# A minibinder for a polymerase beta nucleotidyltransferase domain

The target is a polymerase beta nucleotidyltransferase domain-containing protein from Tissierellales.

Target sequence: MQKLIEYANEIMEYISTYKEVRSCTLYGSLANNNFDEYSDIDIEIDVSGYDNSLFVTRLSEIMAIKYPIIFSDYAPSLIPESYVVSIAIDENNPFCVVDFKCVANPHYTTLGKKDFILDKVEHTMKIWTANCKHYLRGIDCQSDITKMAKRIIGAEKISYMSELELLDVTLNWLEQNCEEKHYKYVSNCRKFIE

Starting binder sequence: MEELTKEELDNLDEKDLRKFLEKAEKALFSRGADPDEDYKEALKKVIKIIAKALKFFKKEGKPPEVIEAQEEIYKAHVEYFEKNYGD

The predicted pose of the binder on its target:
């Protein structure tokens, strides 16, 4: 709890040292003092005057200077002027993911969705963690967990599997396909569905 | 993604639309959405909502600057869709 707030403050202070950055703003559950043990960190970075579509590609390298980077995963945005990357920084807390929303006015579309390279294993780690926290919170996530597992094992026979079984199947795939840098992260993920 | 009610449309401004889109994006993101399949479909729905709001604004006689802002939002989203999913 205290650690998450400390991360958020440290990250915003650090990112603000870059000349491109006009402001960093905390949003989401931390900004509203409505967070729990499963909360992530939501930060908006305003780089007005610079190309936000390019700046977002530098965030993983920038963060790597100060934090271990377990995974980094881009997401397309429903808002054209916004670029999103999720970066996991704490292998001991799989839910401690920093969601950066990079914006600018005027905004740029120099890079489109197809210009971002997605690592399937790291993308699946992000999705698994997001679905796992909804499962642990008691939120009905059968449809989303089924979509996740379908991308991994593809079988229509998964349509009758429980949320827990689908989380387990997907985590087994992660355990078999992840790299050494992910081992502790994935091992800690396993503990949430034992 | 749910459609906006008539009351929500009546009270919609640019800030409210942006907040609605941010909430929809967060929901997709946290639900483990597939960047190719789920985001494409969500963006189609977003464009339809923006178009409905634009049509409603014109019918209600909103000020020209409000209508122009909504038209720019609509155009930006259509161009974004074509760039990312127009293949």
């Amino acid at each position: 709890m205290q650690k998450l707030i400390e991360y958020a403050n440290e990250i915003m202070e650090y990112i603000s040292t870059y000349k491109e950055v006009r402001s960093c703003t905390l949003y989401g559950s931390l900004a509203n003092n409505n967070f729990d043990e499963y909360s992530d960190i939501d930060i908006e970075i305003d780089v007005s005057g610079y190309d936000n579509s390019l700046f977002v590609t530098r965030l993983s390298e920038i963060m790597a200077i100060k934090y271990p980077i377990i995974f980094s995963d881009y997401a397309p945005s429903l808002i054209p002027e916004s670029y999103v990357v999720s970066i996991a920084i704490d292998e001991n807390n799989p839910f401690c993911v920093v969601d950066f929303k990079c914006v600018a006015n005027p905004h740029y579309t120099t890079l489109g969705k197809k210009d971002f390279i997605l690592d399937k294993v790291e993308h699946t780690m992000k999705i698994w963690t997001a679905n796992c926290k909804h499962y642990l919170r008691g939120i009905d996530c059968q449809s989303d967990i089924t979509k996740m597992a379908k991308r991994i094992i593809g079988a229509e026979k998964i349509s009758y599997m429980s949320e827990l079984e689908l989380l387990d199947v997907t985590l087994n795939w992660l355990e078999q396909n992840c790299e050494e840098k992910h081992y502790k992260y994935v091992s800690n993920c396993r503990k949430f569905i034992e | 993604m749910e459609e906006l009610t008539k009351e929500e449309l009546d009270n919609l401004d640019e800030k409210d639309l942006r907040k609605f889109l941010e909430k929809a994006e967060k929901a997709l993101f946290s639900r483990g959405a597939d960047p190719d399949e789920d985001y494409k479909e969500a963006l189609k729905k977003v464009i339809k909502i923006i178009a409905k709001a634009l049509k409603f604004f014109k019918k209600e006689g909103k000020p020209p600057e409000v209508i122009e802002a909504q038209e720019e939002i609509y155009k930006a989203h259509v161009e974004y869709f074509e760039k990312n999913y127009g293949d």

All structures and binding outcomes described here come from computation, and none has been measured.

## The binder's second helix

The first step makes the swap Ser30Ala in the starting binder, which serves as the template, and the calculation has no preference between the two. Ser30, in helix 2, only grazes the target's Ala130, Asn131 and His134. Ala30 hydrogen bonds to His134 through the backbone, which needs no particular side chain. The serine hydroxyl seems to contribute little, and the template is unchanged.

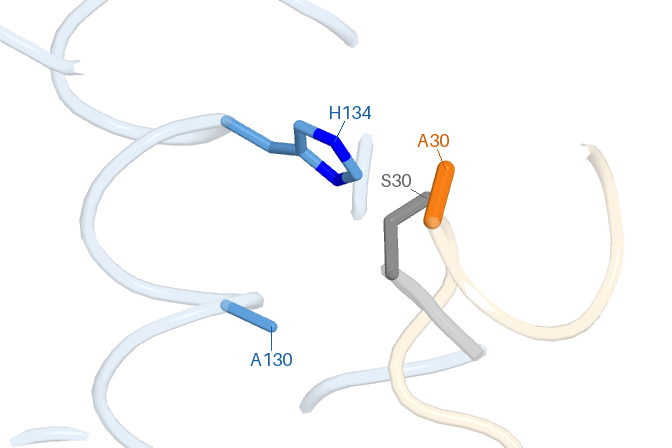
Ser30Ala beside the target's Ala130 and His134, with the old side chain in gray, the new one in orange and target residues in blue. Here and below, any dashes link polar atoms that lie close in one sampled model; the text counts only contacts that most of the models share.

Arg18His and Phe29Tyr, both in helix 2, are together neither favored nor disfavored. Binder position 18 trades a salt bridge with the target's Glu81 for packing on Ile79. Tyr29 keeps the phenylalanine's contacts with target Ala75 and Val84, loses those with Ser86 and Lys126, and hydrogen bonds to Asp99 instead of resting against it. Gains and losses may cancel, and neither swap is kept.

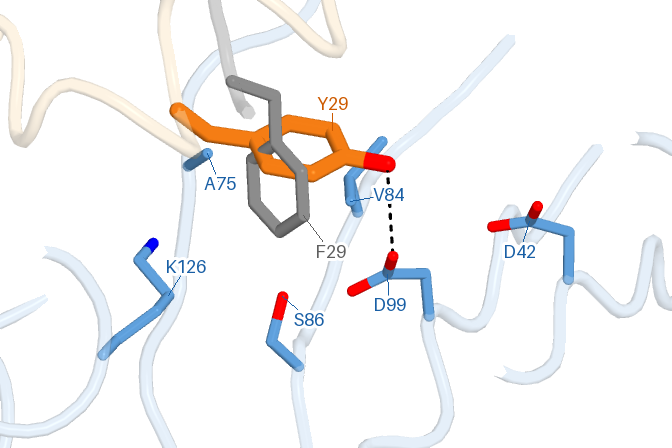
Phe29Tyr among the target's Asp42, Ala75, Val84, Ser86, Asp99 and Lys126.

## Around the target's Pro76–Pro80 loop

Step 3 pairs Glu25Lys in helix 2 with His77Lys in helix 4, and the calculation disfavors the result. In the template, Glu25 hydrogen bonds to the target's Ser77 and the backbone of Leu78, packing against both. The binder's His77 also bonds to that backbone and lies against target Pro80. The variant has no reliable pose, so its contacts are unknown. Lysine cannot accept hydrogen bonds as glutamate does, a plausible cost, but either swap could be responsible. Both are dropped.

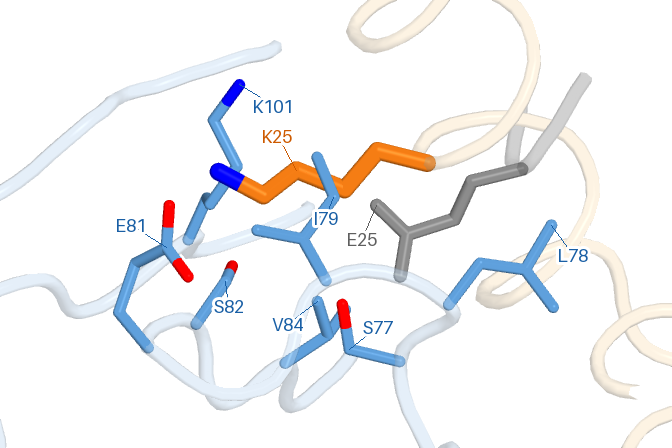
Glu25Lys laid onto the template's pose, near the target's Ser77, Leu78, Ile79 and Lys101.

His77Tyr alone leaves the calculation indifferent. The new ring still packs on target Pro80 but lacks the hydrogen bond to the Leu78 backbone, while the binder's Tyr39 gains contact with Leu78. That bond therefore looks dispensable, at least when other packing is gained. The template keeps histidine.

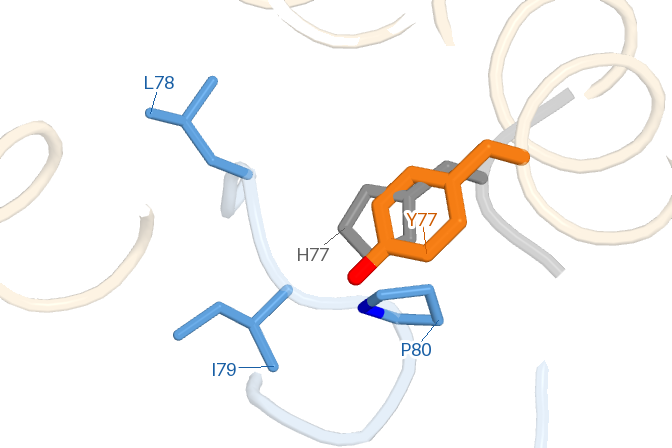
His77Tyr next to the target's Leu78, Ile79 and Pro80.

The combination of Glu22Gln and Pro35Ala is disfavored and set aside. The binder's Glu22, in helix 2, forms a salt bridge with target Lys101 and touches Ile79, though it also lies near the like-charged Glu44. Pro35, in the binder loop after that helix, nestles against the target's Pro76, Leu118 and His123. No dependable pose emerges for the variant. Alanine offers less surface and less rigidity than proline, which could matter, but the lost charge is not tested separately.

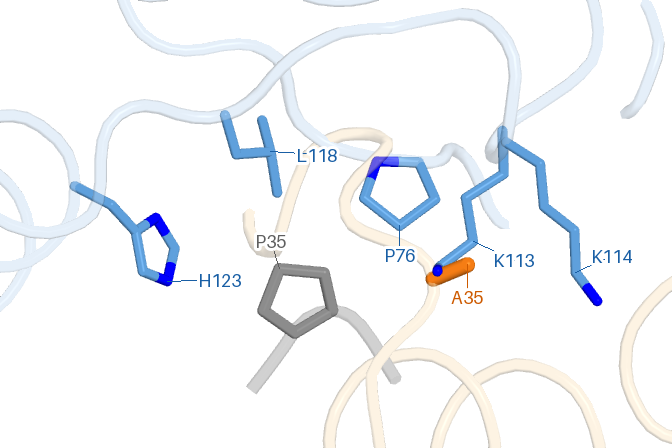
Pro35Ala laid onto the template's pose, near the target's Pro76, Leu118 and His123.

Step 6 brings in Ser30Asp and Tyr39Trp, and the calculation strongly favors the pair. In the binder's helix 3, Tyr39 reaches only target Pro76, whereas Trp39 spreads across Pro76, Ser77 and Leu78. A broad indole suits the nonpolar surfaces of proline and leucine. Asp30 makes a backbone hydrogen bond to target His134 but sits near the like-charged Asp40. Wider packing is the easier explanation, although the step does not separate the swaps. This design becomes the template.

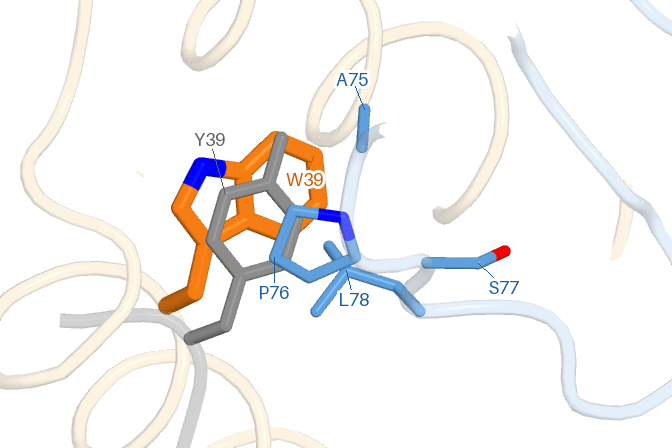
Tyr39Trp against the target's Ala75, Pro76, Ser77 and Leu78.

## The target's strands and the neighboring loop

With Glu22Phe and Phe29Trp, the calculation sees no real change. Phe22 packs against target Lys101 in place of the salt bridge. Trp29 keeps contact with target Val84, leaves Ala75, and reaches Tyr27 and Lys101. The larger rings appear to exchange one set of contacts for another, and the template stays as it is.

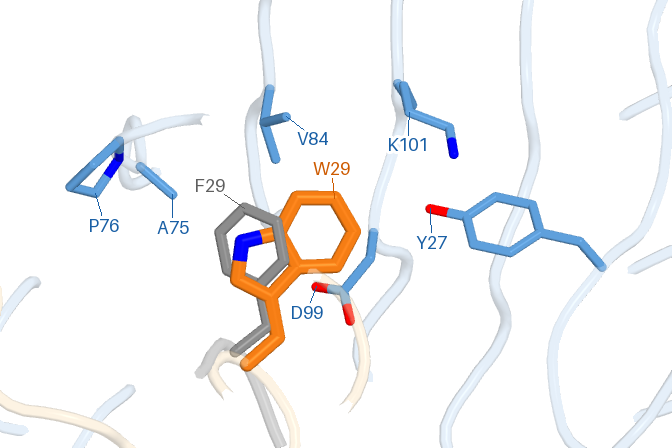
Phe29Trp among the target's Tyr27, Ala75, Val84 and Lys101.

The calculation disfavors Glu22Ser combined with Trp39Leu. Ser22 has a hydrogen bond to target Lys101 where glutamate had a salt bridge. Leu39 still touches the target's Pro76 and Leu78 but misses Ser77, and a new salt bridge from the binder's Asp30 to target Lys133 does not make up the difference. Reduced coverage of the loop is a likely cost, though not an isolated one. Neither swap is retained.

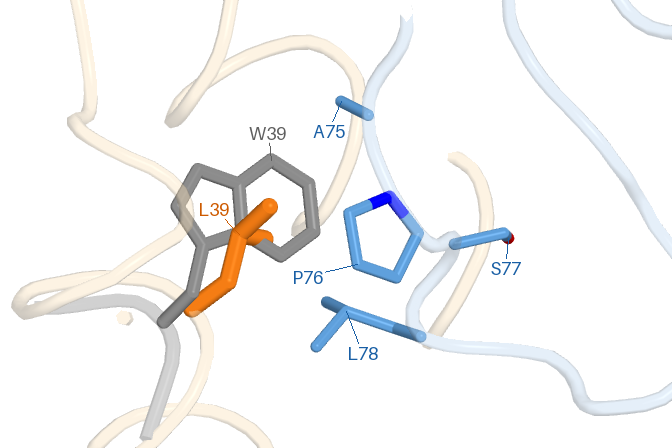
Trp39Leu beside the target's Ala75, Pro76, Ser77 and Leu78.

Step 9, Lys26Arg with Trp39Tyr, is also disfavored. In the binder's helix 2, Arg26 preserves the lysine's salt bridges to target Asp40 and Asp42 and adds one to Asp99. Tyr39, however, retreats to target Pro76 alone. Since the acidic patch remains paired, the smaller ring is the more likely cause, and an extra salt bridge is no guarantee of better predicted binding. The template keeps Lys26 and Trp39.

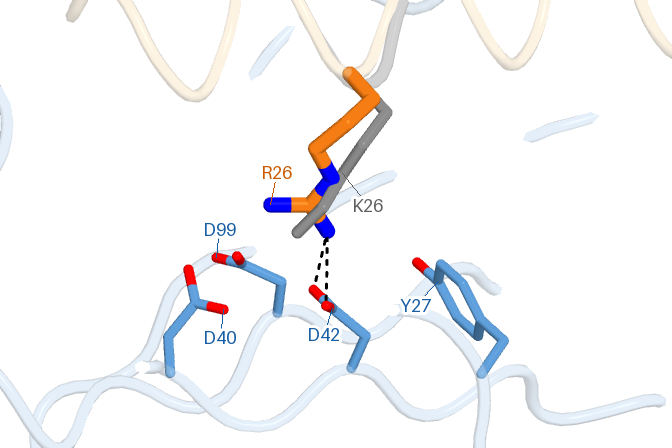
Lys26Arg facing the target's Tyr27, Asp40, Asp42 and Asp99.

Glu25Lys returns alongside Trp39Phe, and this pairing is strongly disfavored. In the template, both binder residues hold the target's Ser77 and Leu78, the glutamate chiefly by hydrogen bonds and the tryptophan by packing. The variant cannot be placed with confidence. Reversing one residue's charge while shrinking the other may weaken two holds on the same loop, and both swaps are discarded.

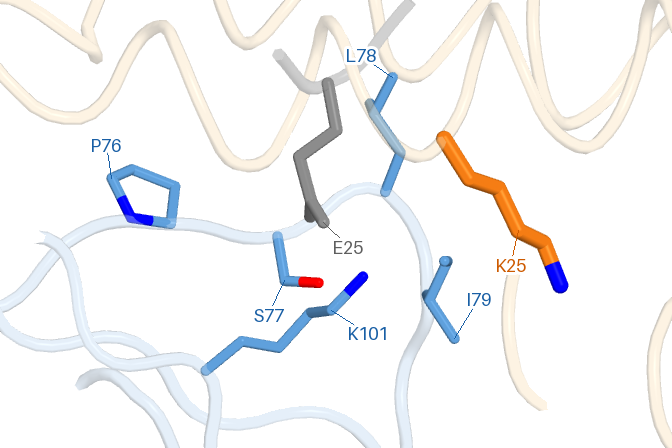
Glu25Lys laid onto the template's pose, by the target's Pro76, Ser77, Leu78, Ile79 and Lys101.

## Charged contacts and the target's helices

Step 11 combines Glu25Leu with Asp34Asn, which the calculation strongly disfavors. Leucine's side chain cannot reproduce Glu25's hydrogen bonds to target Ser77 and Leu78. In the binder's loop, asparagine lacks the charge that pairs Asp34 with target Arg151. The pose is again uncertain, and the template stands. Every replacement of Glu25 has fared poorly, which suggests a need for its carboxylate, although each came with a second swap.

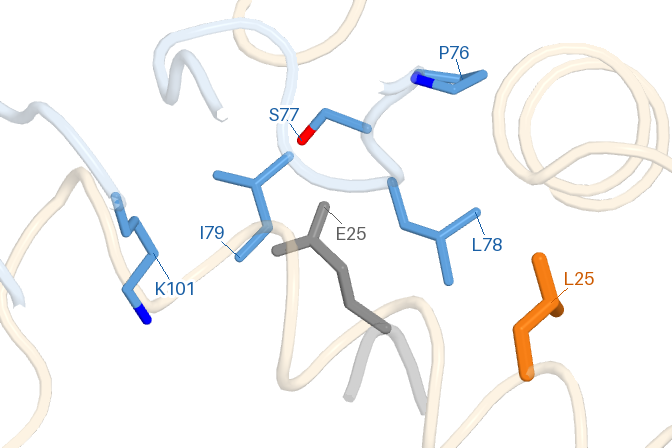
Glu25Leu laid onto the template's pose, near the target's Pro76, Ser77, Leu78, Ile79 and Lys101.

Phe29Ile and Asp30His together are disfavored. Ile29 gives up the target's Ala75 and Val84 and touches Lys126 instead. His30 packs on target Ala130 and His134, without the backbone hydrogen bond or the nearby like charge, and the binder's Asp38 gains a salt bridge to target Arg151. Tyrosine and tryptophan at position 29 both kept Val84, so losing it may matter, though His30 could share the blame. Neither is carried forward.

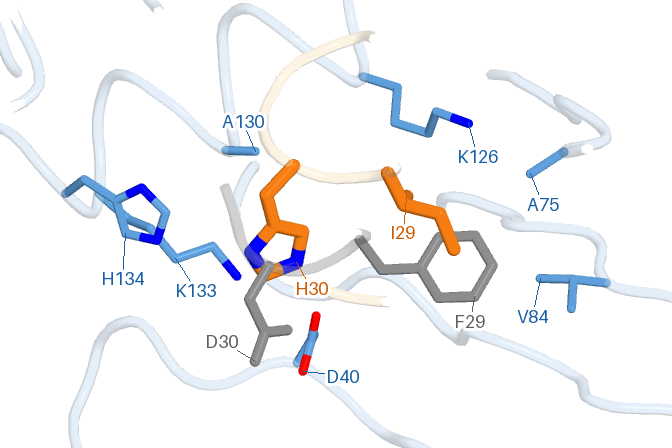
Asp30His and Phe29Ile with the target's Asp40, Ala75, Val84, Lys126, Ala130 and His134.

The calculation strongly disfavors Arg18Phe with Arg31Phe, both in helix 2. The template's Arg18 forms a salt bridge with target Glu81 and packs on Ile79, while Arg31 lies against target Asp144 and pairs with its charge. Phenylalanine can form neither bridge, and the variant yields no trustworthy pose. Histidine was tolerated at position 18 in step 2, hinting that Arg31 matters more, but this is only an inference. Both arginines stay.

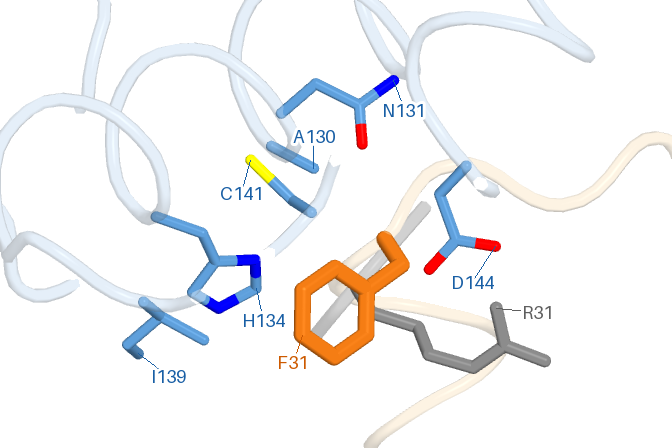
Arg31Phe laid onto the template's pose, near the target's Ala130, Asn131, His134, Ile139, Cys141 and Asp144.

Step 14 makes the swaps Asp30Glu and Tyr85Phe, and is disfavored. The longer Glu30 loses the backbone hydrogen bond to target His134 and merely brushes Ala130, Lys133 and His134. In the binder's helix 4, Tyr85 scarcely reaches target Pro76, and Phe85 has no lasting target contact. These small differences do not clearly explain the outcome. The template is retained.

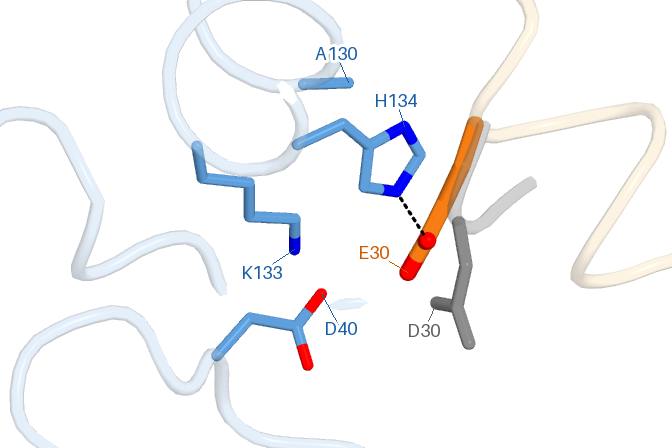
Asp30Glu near the target's Asp40, Ala130, Lys133 and His134.

## The binder's fourth helix

Glu22Ala with His77Trp is favored by the calculation. Ala22 gives up the salt bridge to target Lys101 and only skims that residue and Ile79. Trp77 keeps both histidine contacts, the hydrogen bond to the target's Leu78 backbone and the packing on Pro80. Indole offers an NH donor on a larger ring, which may suit this spot. The binder's Tyr80 also gains packing on target Ile79 and a hydrogen bond to Lys113. The credit cannot be divided, and both swaps enter the template.

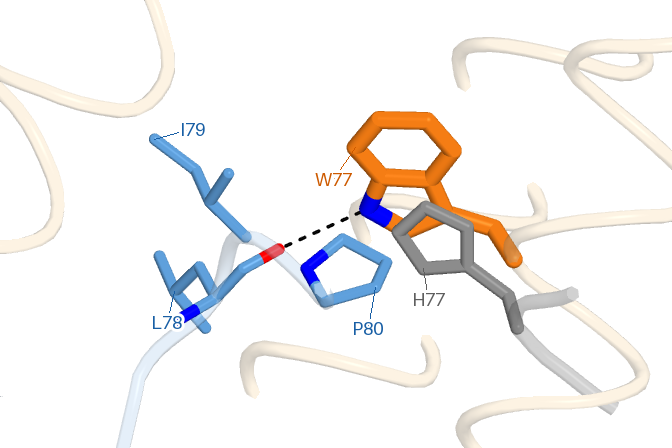
Binder swap His77Trp against the target's Leu78, Ile79 and Pro80.

The calculation favors Asn84Glu, made on its own. In the template, the binder's Asn84 has only slight contact with target Lys113 and Lys114. Glu84 hydrogen bonds to the backbone of both and packs on Lys113. Its longer reach and its carboxylate, a good acceptor for backbone NH groups, probably explain the gain. The nearby positive charges may help, although no salt bridge appears. The swap is kept.

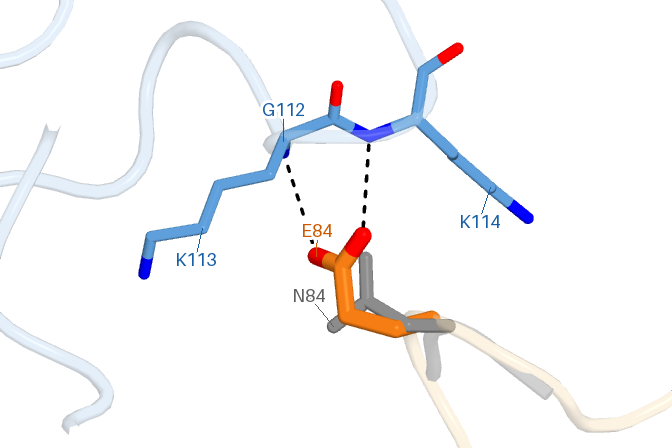
Binder swap Asn84Glu beside the target's Gly112, Lys113 and Lys114.

## The whole interface

The best design carries Glu22Ala, Ser30Asp, Tyr39Trp, His77Trp and Asn84Glu. The calculation strongly favors it over the starting binder and models its interface with confidence.

Final binder sequence: MEELTKEELDNLDEKDLRKFLAKAEKALFDRGADPDEDWKEALKKVIKIIAKALKFFKKEGKPPEVIEAQEEIYKAWVEYFEKEYGD

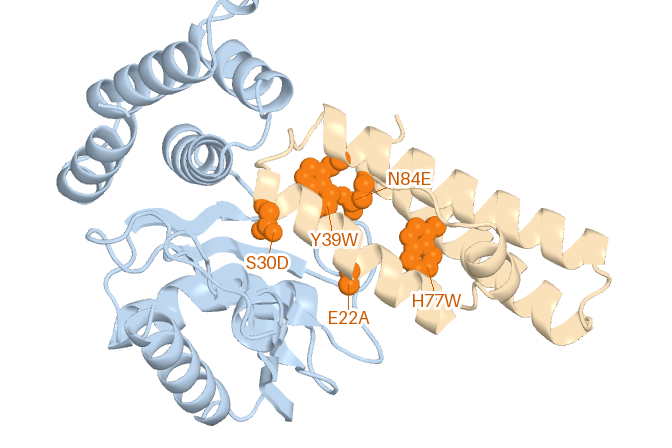
The final complex, with the target in pale blue, the binder in pale orange and the side chains that differ from the start as orange spheres.

The predictions favor a binder that surrounds the target's Pro76–Pro80 loop. Binder Trp39 covers its first part, Trp77 and Tyr80 add ring packing and backbone hydrogen bonds, and Glu25 bonds to target Ser77 and Leu78. The binder's Leu21, Leu28, Leu43 and Val46, none of them varied, close around Leu78. Nearby, the calculation prefers designs with an aromatic ring at binder position 29 against target Val84, proline at 35 and aspartate at 30.

Around this center, the favored design matches charges: binder Arg18 with target Glu81, Lys26 with Asp40 and Asp42, Arg31 with Asp144, Asp34 and Asp36 with Arg151, and Asp38 with Lys147. Glutamate at binder position 84, engaging the target's Lys113–Lys114 backbone, is the only gain traced to a single swap. Position 22 can do without its salt bridge.

The predictions argue against lysine or leucine at binder position 25, a smaller side chain at 39, a nonaromatic one at 29, and phenylalanines in place of both Arg18 and Arg31. Each of these cautions rests on paired swaps, so it is firmer for the combination than for any one residue.